Side-chain replacements in a nanobody against the pyocin activator protein PrtN

The nanobody covered a surface of the pyocin activator protein PrtN, from Alteromonadaceae, made up of a short loop, the helix end just before it, and a long helical stretch rich in acidic and amide side chains. All structures were computed, and every statement about binding came from a prediction for the modelled interface, not from a measurement.

Target sequence: MENITLSLLANFGSVIIPFKDIVDKYFNISFDTAVSQAKAGYISLDIFRLTNRQKAPYLVHVDDLSQLLQSKRQEASDNLYELTSTL

Starting nanobody sequence: QVQLVESGGGSVQAGGSLRLSCAASGSTSAIKLYGWFRQAPGKEREGVAALDDYKGATYYADSVKGRFTVSLDNAKNTVYLQMNSLKPEDTALYYCAAGYLAGRGQLNEDKYKYWGQGTQVTVSA

In silico complex, binder last:
């Protein structure tokens, strides 16, 4: 288990995290927009519900959040390398 | 930072098979998504097959399901597209693409940052 996953567990207190909590902490967009973007694949998180009810909360597994954060960090590092290589 | 080089294209009669290869090099450690796309003359480029290495899943366009198989050789950093039962409608320029993590839409080209130059596949009647 990677240190970032342990940190996320400590911060969110659960392996299964309400998507709203993730949106509130990490995204500067409305919750409805975030749900639409996740369904369309612009936010690379699998959101899911435990029931088929319309109002059931959307949930995310902590491992998926950890993987997204690591992927975005590497993408940022790659983009910085390309920028500094052209200067 | 990732270079993709396709090979294995060519001409084949309908009903035949081809295997495309895509060698990935460079900074590939964060690449989780490999895809094959194609563009026939006068048509928009479309997703054909994708392999999501994080989810361990493959995705196919309806038009190729059961005929095409995407796979990855991690030791060689090479992704393959096995194309069986080829039809003239499969004639196109085939592109390999690579991307970071995707939650959905693995066949959508906007999930892919790096692209090869393409390899031609021609299927005669």
């Amino acid at each position: 288990m990677e240190n970032i996953t342990l940190s996320l567990l400590a911060n969110f207190g659960s392996v299964i995290i309400p998507f709203k909590d993730i949106v509130d902490k990490y995204f500067n967009i409305s919750f409805d927009t975030a749900v639409s973007q996740a369904k369309a694949g612009y936010i690379s998180l699998d959101i899911f519900r435990l029931t088929n009810r319309q109002k059931a909360p959307y949930l995310v597994h902590v491992d998926d959040l950890s993987q997204l954060l690591q992927s975005k960090r590497q993408e940022a590092s790659d983009n910085l390398y390309e920028l500094t290589s052209t200067l | 930072q990732v270079q993709l080089v396709e090979s294995g294209g060519g001409s084949v009669q309908a009903g035949g098979s081809l295997r495309l290869s895509c060698a990935a090099s460079g900074s590939t450690s964060a690449i989780k998504l490999y895809g094959w796309f194609r563009q026939a003359p006068g048509k928009e480029r479309e997703g054909v097959a994708a392999l999501d290495d994080y989810k361990g899943a493959t995705y196919y366009a309806d038009s190729v399901k059961g005929r095409f198989t995407v796979s990855l050789d991690n030791a060689k950093n090479t992704v393959y597209l096995q194309m069986n039962s080829l039809k003239p409608e499969d004639t196109a320029l085939y592109y390999c693409a690579a991307g970071y993590l995707a939650g959905r839409g693995q066949l959508n080209e906007d999930k892919y940052k790096y692209w090869g130059q393409g390899t031609q596949v021609t299927v005669s009647a």

Residues were numbered sequentially along each chain, not by an antibody scheme. At the start, the binder's CDR3 spanned the site: R104 lay against target K39 and G41, L101 met target S44, Q67 and L68, Y100 met target E75 and D78, and K113 hydrogen-bonded to target N79. In CDR2, Y54 met target D64 and Q67, and K55 formed a salt bridge with target D46. Binder A30 in CDR1 rested on target Q74, and framework Q1 reached target D78, Y81 and E82. Each mutant was built on the best design so far and compared with it.

When K55N+L101M+G103Y+R104K was put into the binder, predicted affinity fell. No reliable pose was obtained, so the new contacts were unknown. The replacements removed the charge that paired with target D46, altered the side chains lying on target Q67, L68 and K39, and put a large ring where glycine had only grazed target S44, L45 and D46. None could be blamed individually, and the starting design was kept.

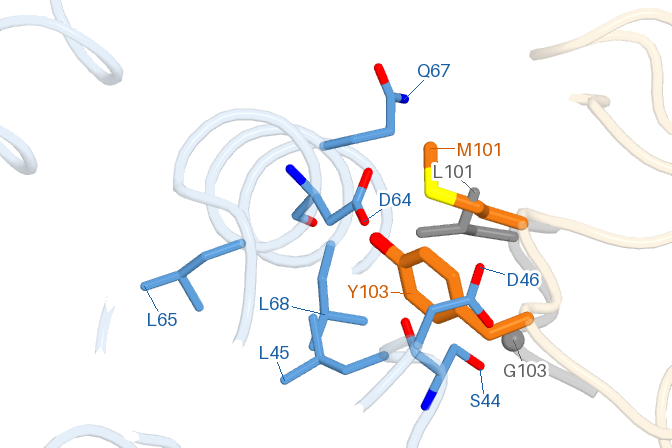
Binder G103Y and L101M, laid onto the earlier pose near target S44, L45, D46, Q67 and L68, with old side chains gray, new ones orange and target residues blue. Each close-up shows one of several predicted models, with close polar atoms joined by dashes; the description keeps to bonds found in a majority of the models.

The G103S mutant was predicted to bind far more strongly than the starting design. Where glycine had made only glancing contact with the target loop, serine sat against target S44 and L45. A small side chain probably filled space that glycine left empty, and it may also have made CDR3 less flexible. G103S was carried forward.

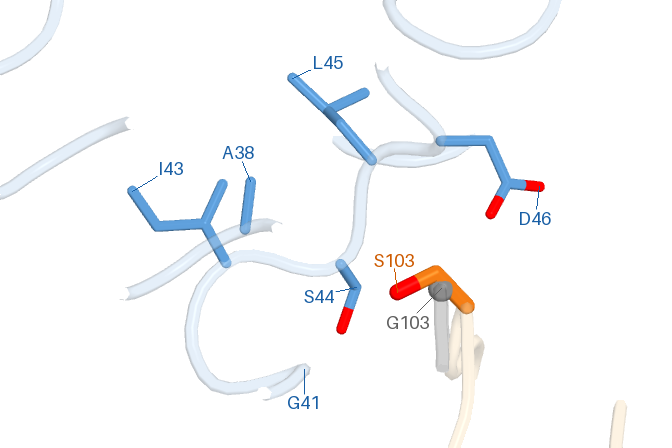
Binder G103S beside target S44, L45 and D46.

The next change was R104K+K113R, and the computed outcome was an improvement in binding. Binder K104 still lay on target K39 and G41, but lacked the arginine's salt bridge to target D46, its contact with A40 and its hydrogen bond to the K39 backbone. Binder R113 engaged target N79 and E82 just as lysine had. Elsewhere, binder Y114 moved its hydrogen bond from target E82 to D78, and binder Q1 lost its backbone bond to E82. These contacts did not explain the gain. Both replacements were retained.

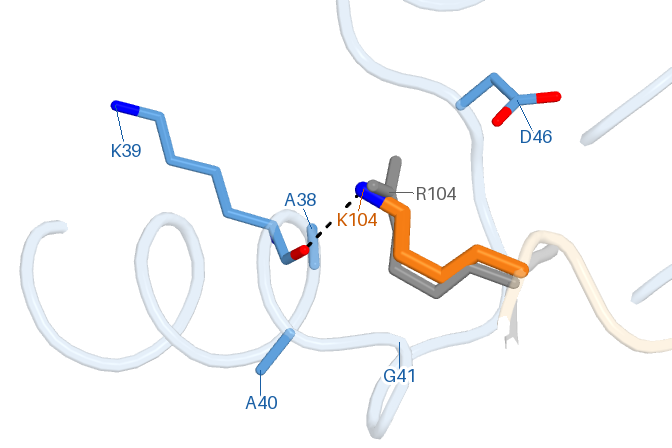
Binder R104K beside target K39, A40, G41 and D46.

For A102P+S103G+K104R+R113K, the prediction was a large setback. This mutant amounted to the starting sequence with a proline added in CDR3. The proline reached target Q67, but binder L101 lost its hold on target Q67 and L68, G103 no longer rested on target S44 and L45, and binder K111 lost a hydrogen bond to the target G41 backbone. Undoing the earlier gains probably accounted for much of the loss, and the proline may have displaced its neighbor.

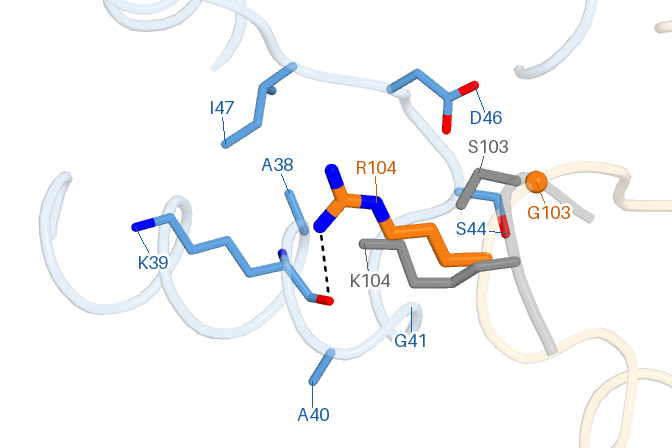
Binder K104R and S103G near target K39, G41, S44 and D46.

With A30S+S103N+K104R+D110E, predicted binding went down sharply. Binder A30 had rested on target Q74, S103 and K104 had lain along the target loop, and D110 had made no lasting contact. The mutant could not be placed on the target with confidence, so the loss could not be traced to any one replacement.

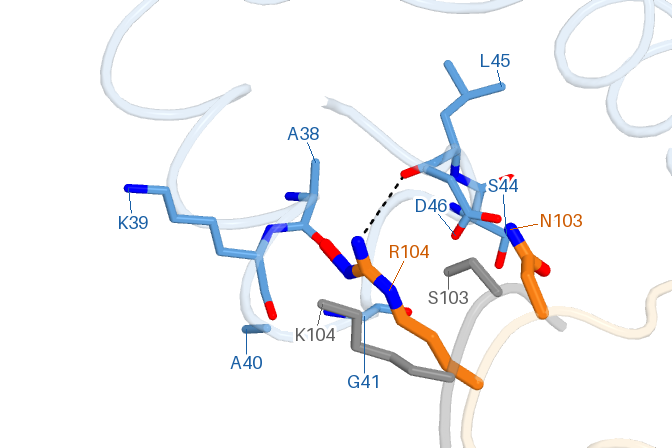
Binder K104R and S103N near target K39, G41, S44, L45 and D46.

Introducing Y100D+L101I+S103T+K104A lowered predicted affinity greatly, and again no dependable pose emerged. Aspartate put a negative charge where tyrosine had met the target's acidic E75 and D78, which was plausibly repulsive. Isoleucine and threonine added branching close to the CDR3 backbone, and alanine removed most of the side chain that had covered target K39 and G41. These effects could not be separated.

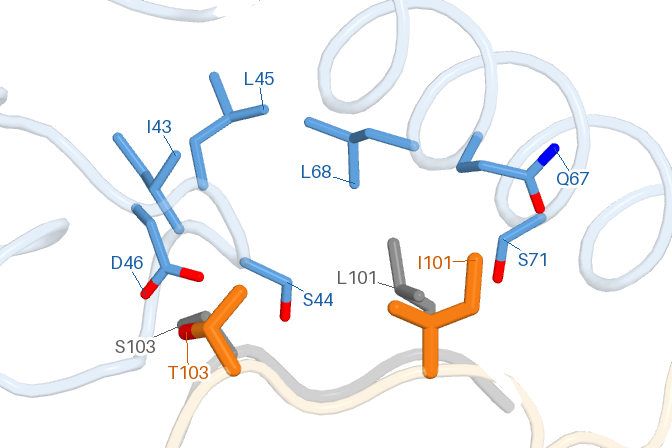
Binder S103T and L101I, laid onto the earlier pose near target S44, L45, Q67 and L68.

The A57G+S103N+G105L+D110E mutant was expected to bind more strongly than the best design so far. Binder N103 kept the contact with target S44, extended it to D46, and hydrogen-bonded to both D46 and the L45 backbone, as an amide is well suited to do. Binder L105 settled on target G41 and Y42, which glycine had not engaged. Binder G57 and E110, like their predecessors, made no consistent contact. Elsewhere, binder K32 reached target Q67, K55 paired with target D64, and Y100 touched target Q74.

The new loop contacts were a likely source of the gain, although no replacement was isolated. S103N and D110E had also appeared in a mutant that fared poorly, so the accompanying replacements evidently mattered. All four were carried forward.

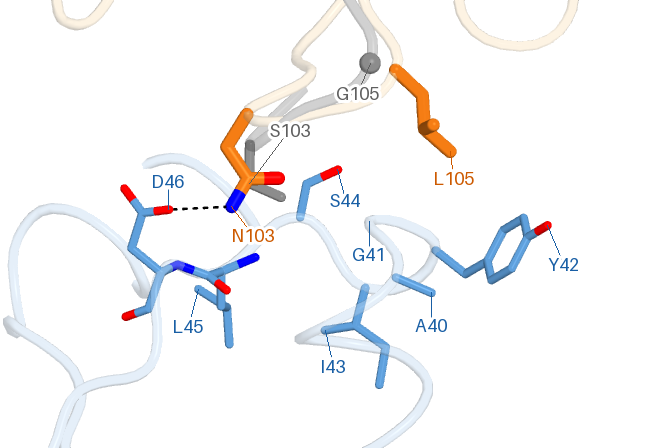
Binder S103N and G105L beside target G41, Y42, S44, L45 and D46.

The binder was next given A30L+N103G+L105G+R113K, and the result was a steep decline in predicted binding. The glycines removed side chains that had gripped target G41, Y42 and S44 to D46, while leucine added bulk beside target Q74 and lysine replaced the arginine at target N79 and E82. Loss of the loop contacts was a reasonable explanation, but no trustworthy pose was available to check it.

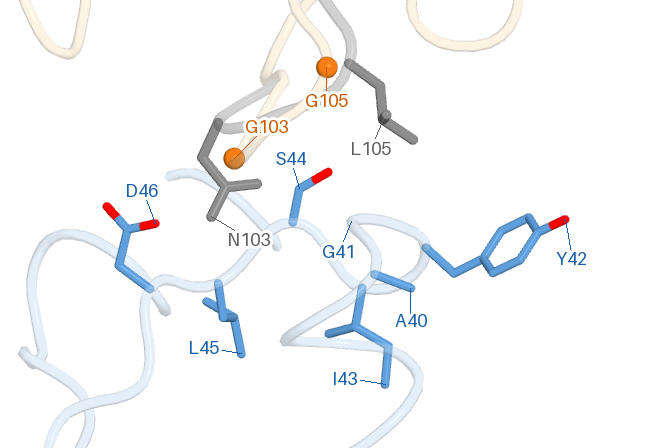
Binder N103G and L105G near target G41, Y42, S44, L45 and D46.

For Y54L, the computed result was a setback. The CDR2 tyrosine had lain against target D64 and Q67 and hydrogen-bonded to D64 and the D63 backbone. Leucine kept only the contact with Q67. Binder K32 also lost Q67, while L101 gained target S71. This acidic patch appeared to favor a ring tipped with a hydrogen-bond donor over a purely nonpolar side chain.

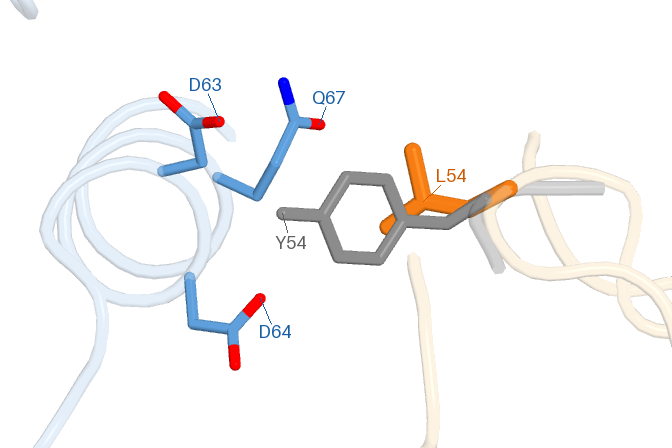
Binder Y54L beside target D63, D64 and Q67.

Under Y100W+R113Y, modelled binding dropped a long way. Binder W100 covered more of the helix, touching target S71, Q74, E75 and D78, but lacked the tyrosine's hydrogen bond to D78. Binder Y113 rested on target E75 and gave up the arginine's hydrogen bond to N79 and salt bridge to E82. Broader packing apparently did not make up for the lost polar interactions, although each replacement's share was unknown.

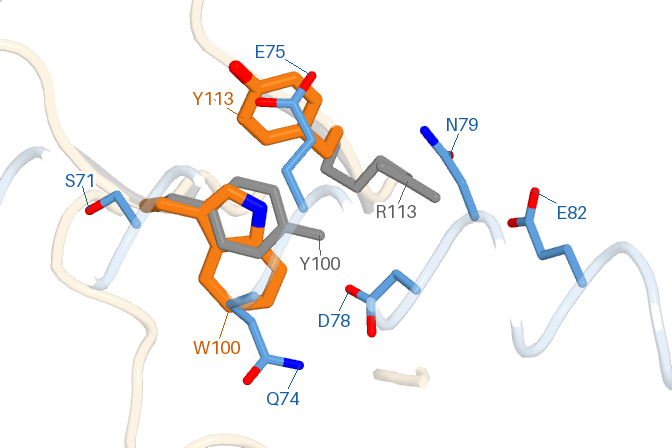
Binder Y100W and R113Y along target S71, Q74, E75, D78, N79 and E82.

When Y114R was placed in the binder, predicted affinity decreased. This CDR3 position exchanged a hydrogen bond to target D78 for a salt bridge to target E82. Binder Y100 picked up contacts with target S71 and D78, and R113 with target E75, yet these did not compensate. Because R113 already paired with E82, another positive charge there may have been worth less than the tyrosine's bond to D78.

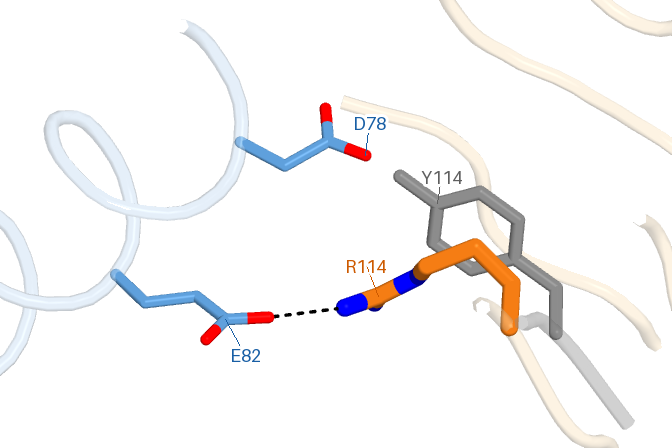
Binder Y114R beside target D78 and E82.

The Y54V+Y114R mutant was predicted to bind far more weakly than the best design so far. It removed the tyrosines that had bonded to target D63 and D64 and to target D78, and it gave no credible pose. Y114R alone had kept a pose and cost less, so the valine probably added to the damage. Like leucine, it had no hydroxyl to offer the acidic patch, and its reach was shorter still.

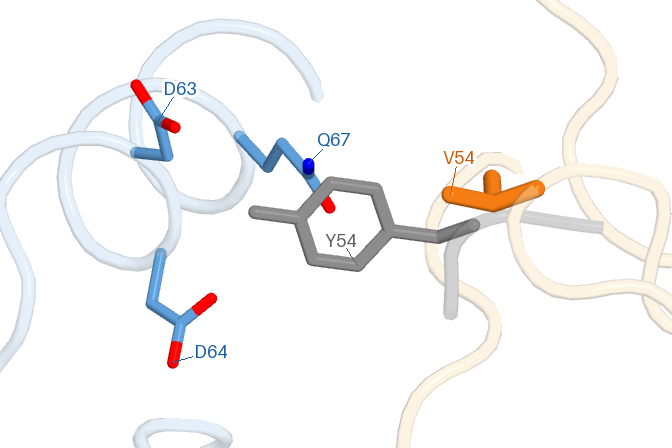
Binder Y54V near target D63, D64 and Q67.

A further change, A30Q+Y54K+K55V+R113N, produced a large decline in computed binding and left the pose uncertain. Valine could not replace binder K55 in its salt bridges with target D46 and D64, nor could asparagine replace R113 in its charge pairing with target E82. The ring at binder position 54 was also gone, and the residue beside target Q74 was enlarged. Any of these could have contributed.

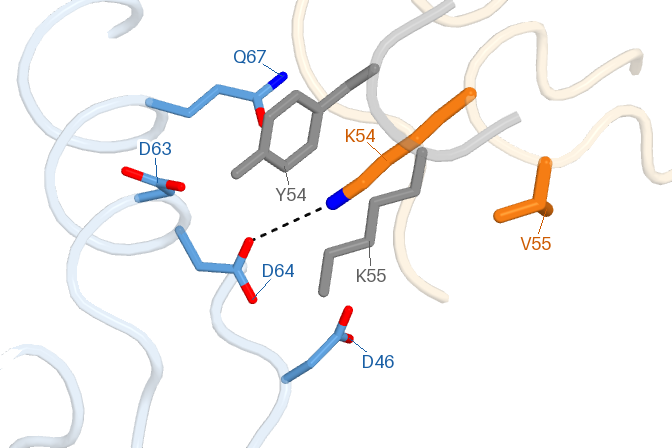
Binder Y54K and K55V near target D46, D63, D64 and Q67.

Y100R amounted to a major setback in predicted binding, with no convincing pose. Tyrosine had lain across target Q74 and E75 while hydrogen-bonding to D78. A positive charge might have seemed a good match for these acidic residues, but the result suggested that the flat ring and the placement of its hydroxyl mattered more. The mutants carrying aspartate or tryptophan here were consistent with that reading, though both had other replacements.

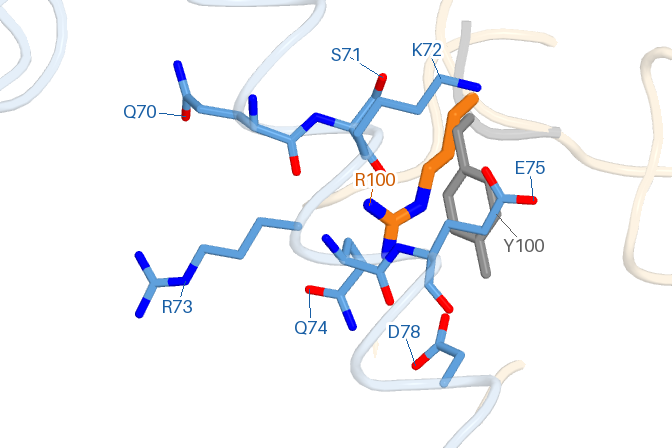
Binder Y100R, laid onto the earlier pose near target S71, Q74, E75 and D78.

With N103P+L105G+K111R+R113K, expected binding went down steeply. Binder P103 touched only target S44, losing the hydrogen bonds to L45 and D46, and G105 no longer engaged target G41 and Y42. Binder R111 kept the bond to the target G41 backbone, and K113 kept the interactions with target N79 and E82. Binder K104 gained a bond to the target A38 backbone, while L101 lost target S44 and K32 lost target Q67. The weakened hold on the target loop was the likeliest cause.

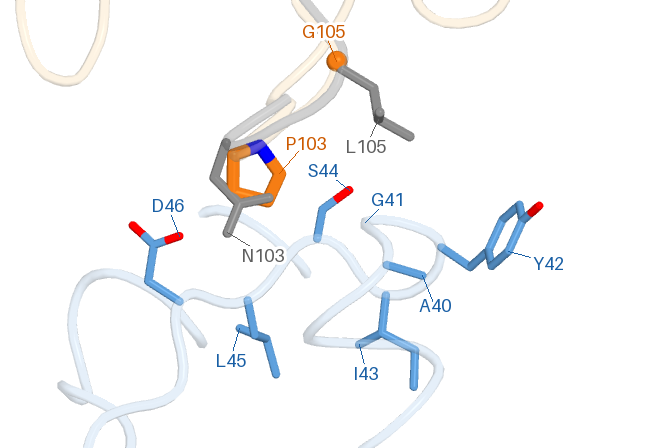
Binder N103P and L105G near target G41, Y42, S44, L45 and D46.

Putting L105W into the binder reduced predicted affinity. Tryptophan hydrogen-bonded to the target A40 backbone but did not reproduce the leucine's fit against target G41 and Y42. Binder N103 also stopped packing against target D46, and Y100 against target Q74. The larger ring may have been unable to occupy the leucine's place without shifting CDR3.

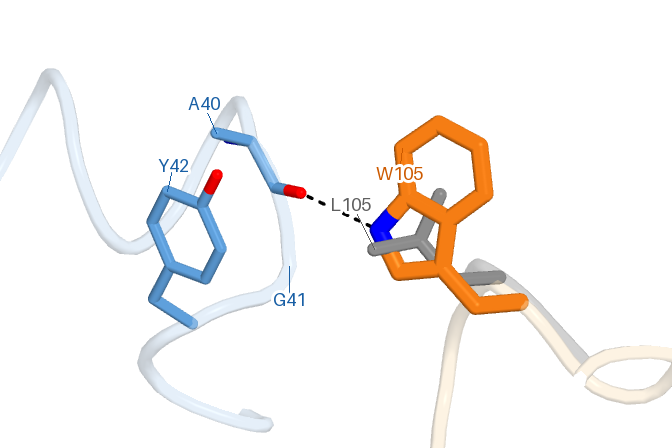
Binder L105W beside target A40, G41 and Y42.

The L105T mutant was predicted to bind much more weakly than the best design so far. Threonine made no persistent contact with the target, and binder N103 again lost its packing against target D46. Threonine was probably too short and too polar to cover target G41 and Y42. Together with the tryptophan result, this pointed to a need for a medium-sized nonpolar side chain.

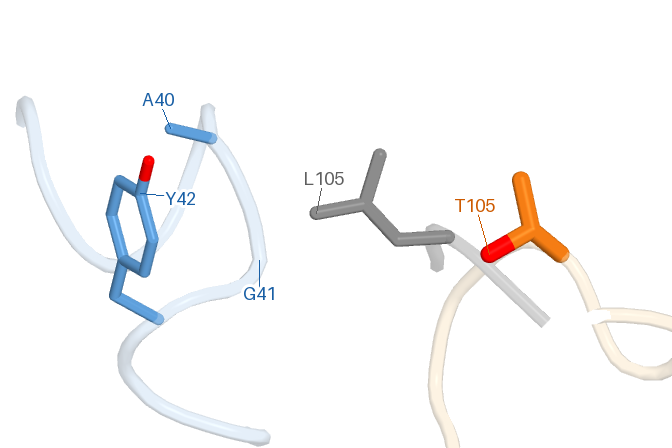
Binder L105T near target A40, G41 and Y42.

The best design overall differed from the start by A57G+G103N+R104K+G105L+D110E+K113R. It was predicted to bind far more strongly than the starting nanobody, and its interface was modelled with confidence.

Final nanobody sequence: QVQLVESGGGSVQAGGSLRLSCAASGSTSAIKLYGWFRQAPGKEREGVAALDDYKGGTYYADSVKGRFTVSLDNAKNTVYLQMNSLKPEDTALYYCAAGYLANKLQLNEEKYRYWGQGTQVTVSA

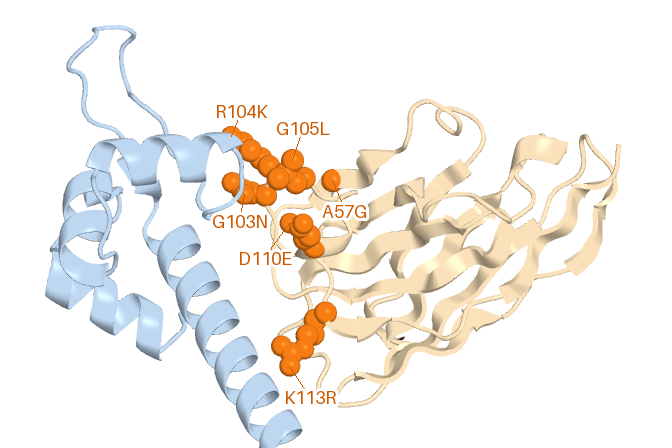
The final complex, with the target pale blue, the binder pale orange and the side chains that differ from the start shown as orange spheres.

The predictions favored a binder that held the target loop closely while making polar contacts along the acidic helical surface. At the loop, they favored a compact polar side chain at binder position 103 against target S44 to D46, with serine better than glycine and asparagine present in the best design, and leucine at 105 on target G41 and Y42. Binder K104 and K111 bonded to the loop region's backbone, and L101 bridged target S44, Q67 and L68. Along the helical surface, the predictions favored tyrosines at binder 54, facing target D63, D64 and Q67, and at 100 and 114, both bonded to target D78. Positive residues at binder 55 and 113 paired with target D46 and D64 and with target E82, although their value was never tested alone.

The predictions disfavored glycine at 103, tryptophan or threonine at 105, and aliphatic residues at 54, while mutants with proline at 102 or 103 fared poorly in the combinations tried. They also disfavored trading the tyrosine at 100 or 114 for arginine, so the target's acidity alone was no reason to add positive charge.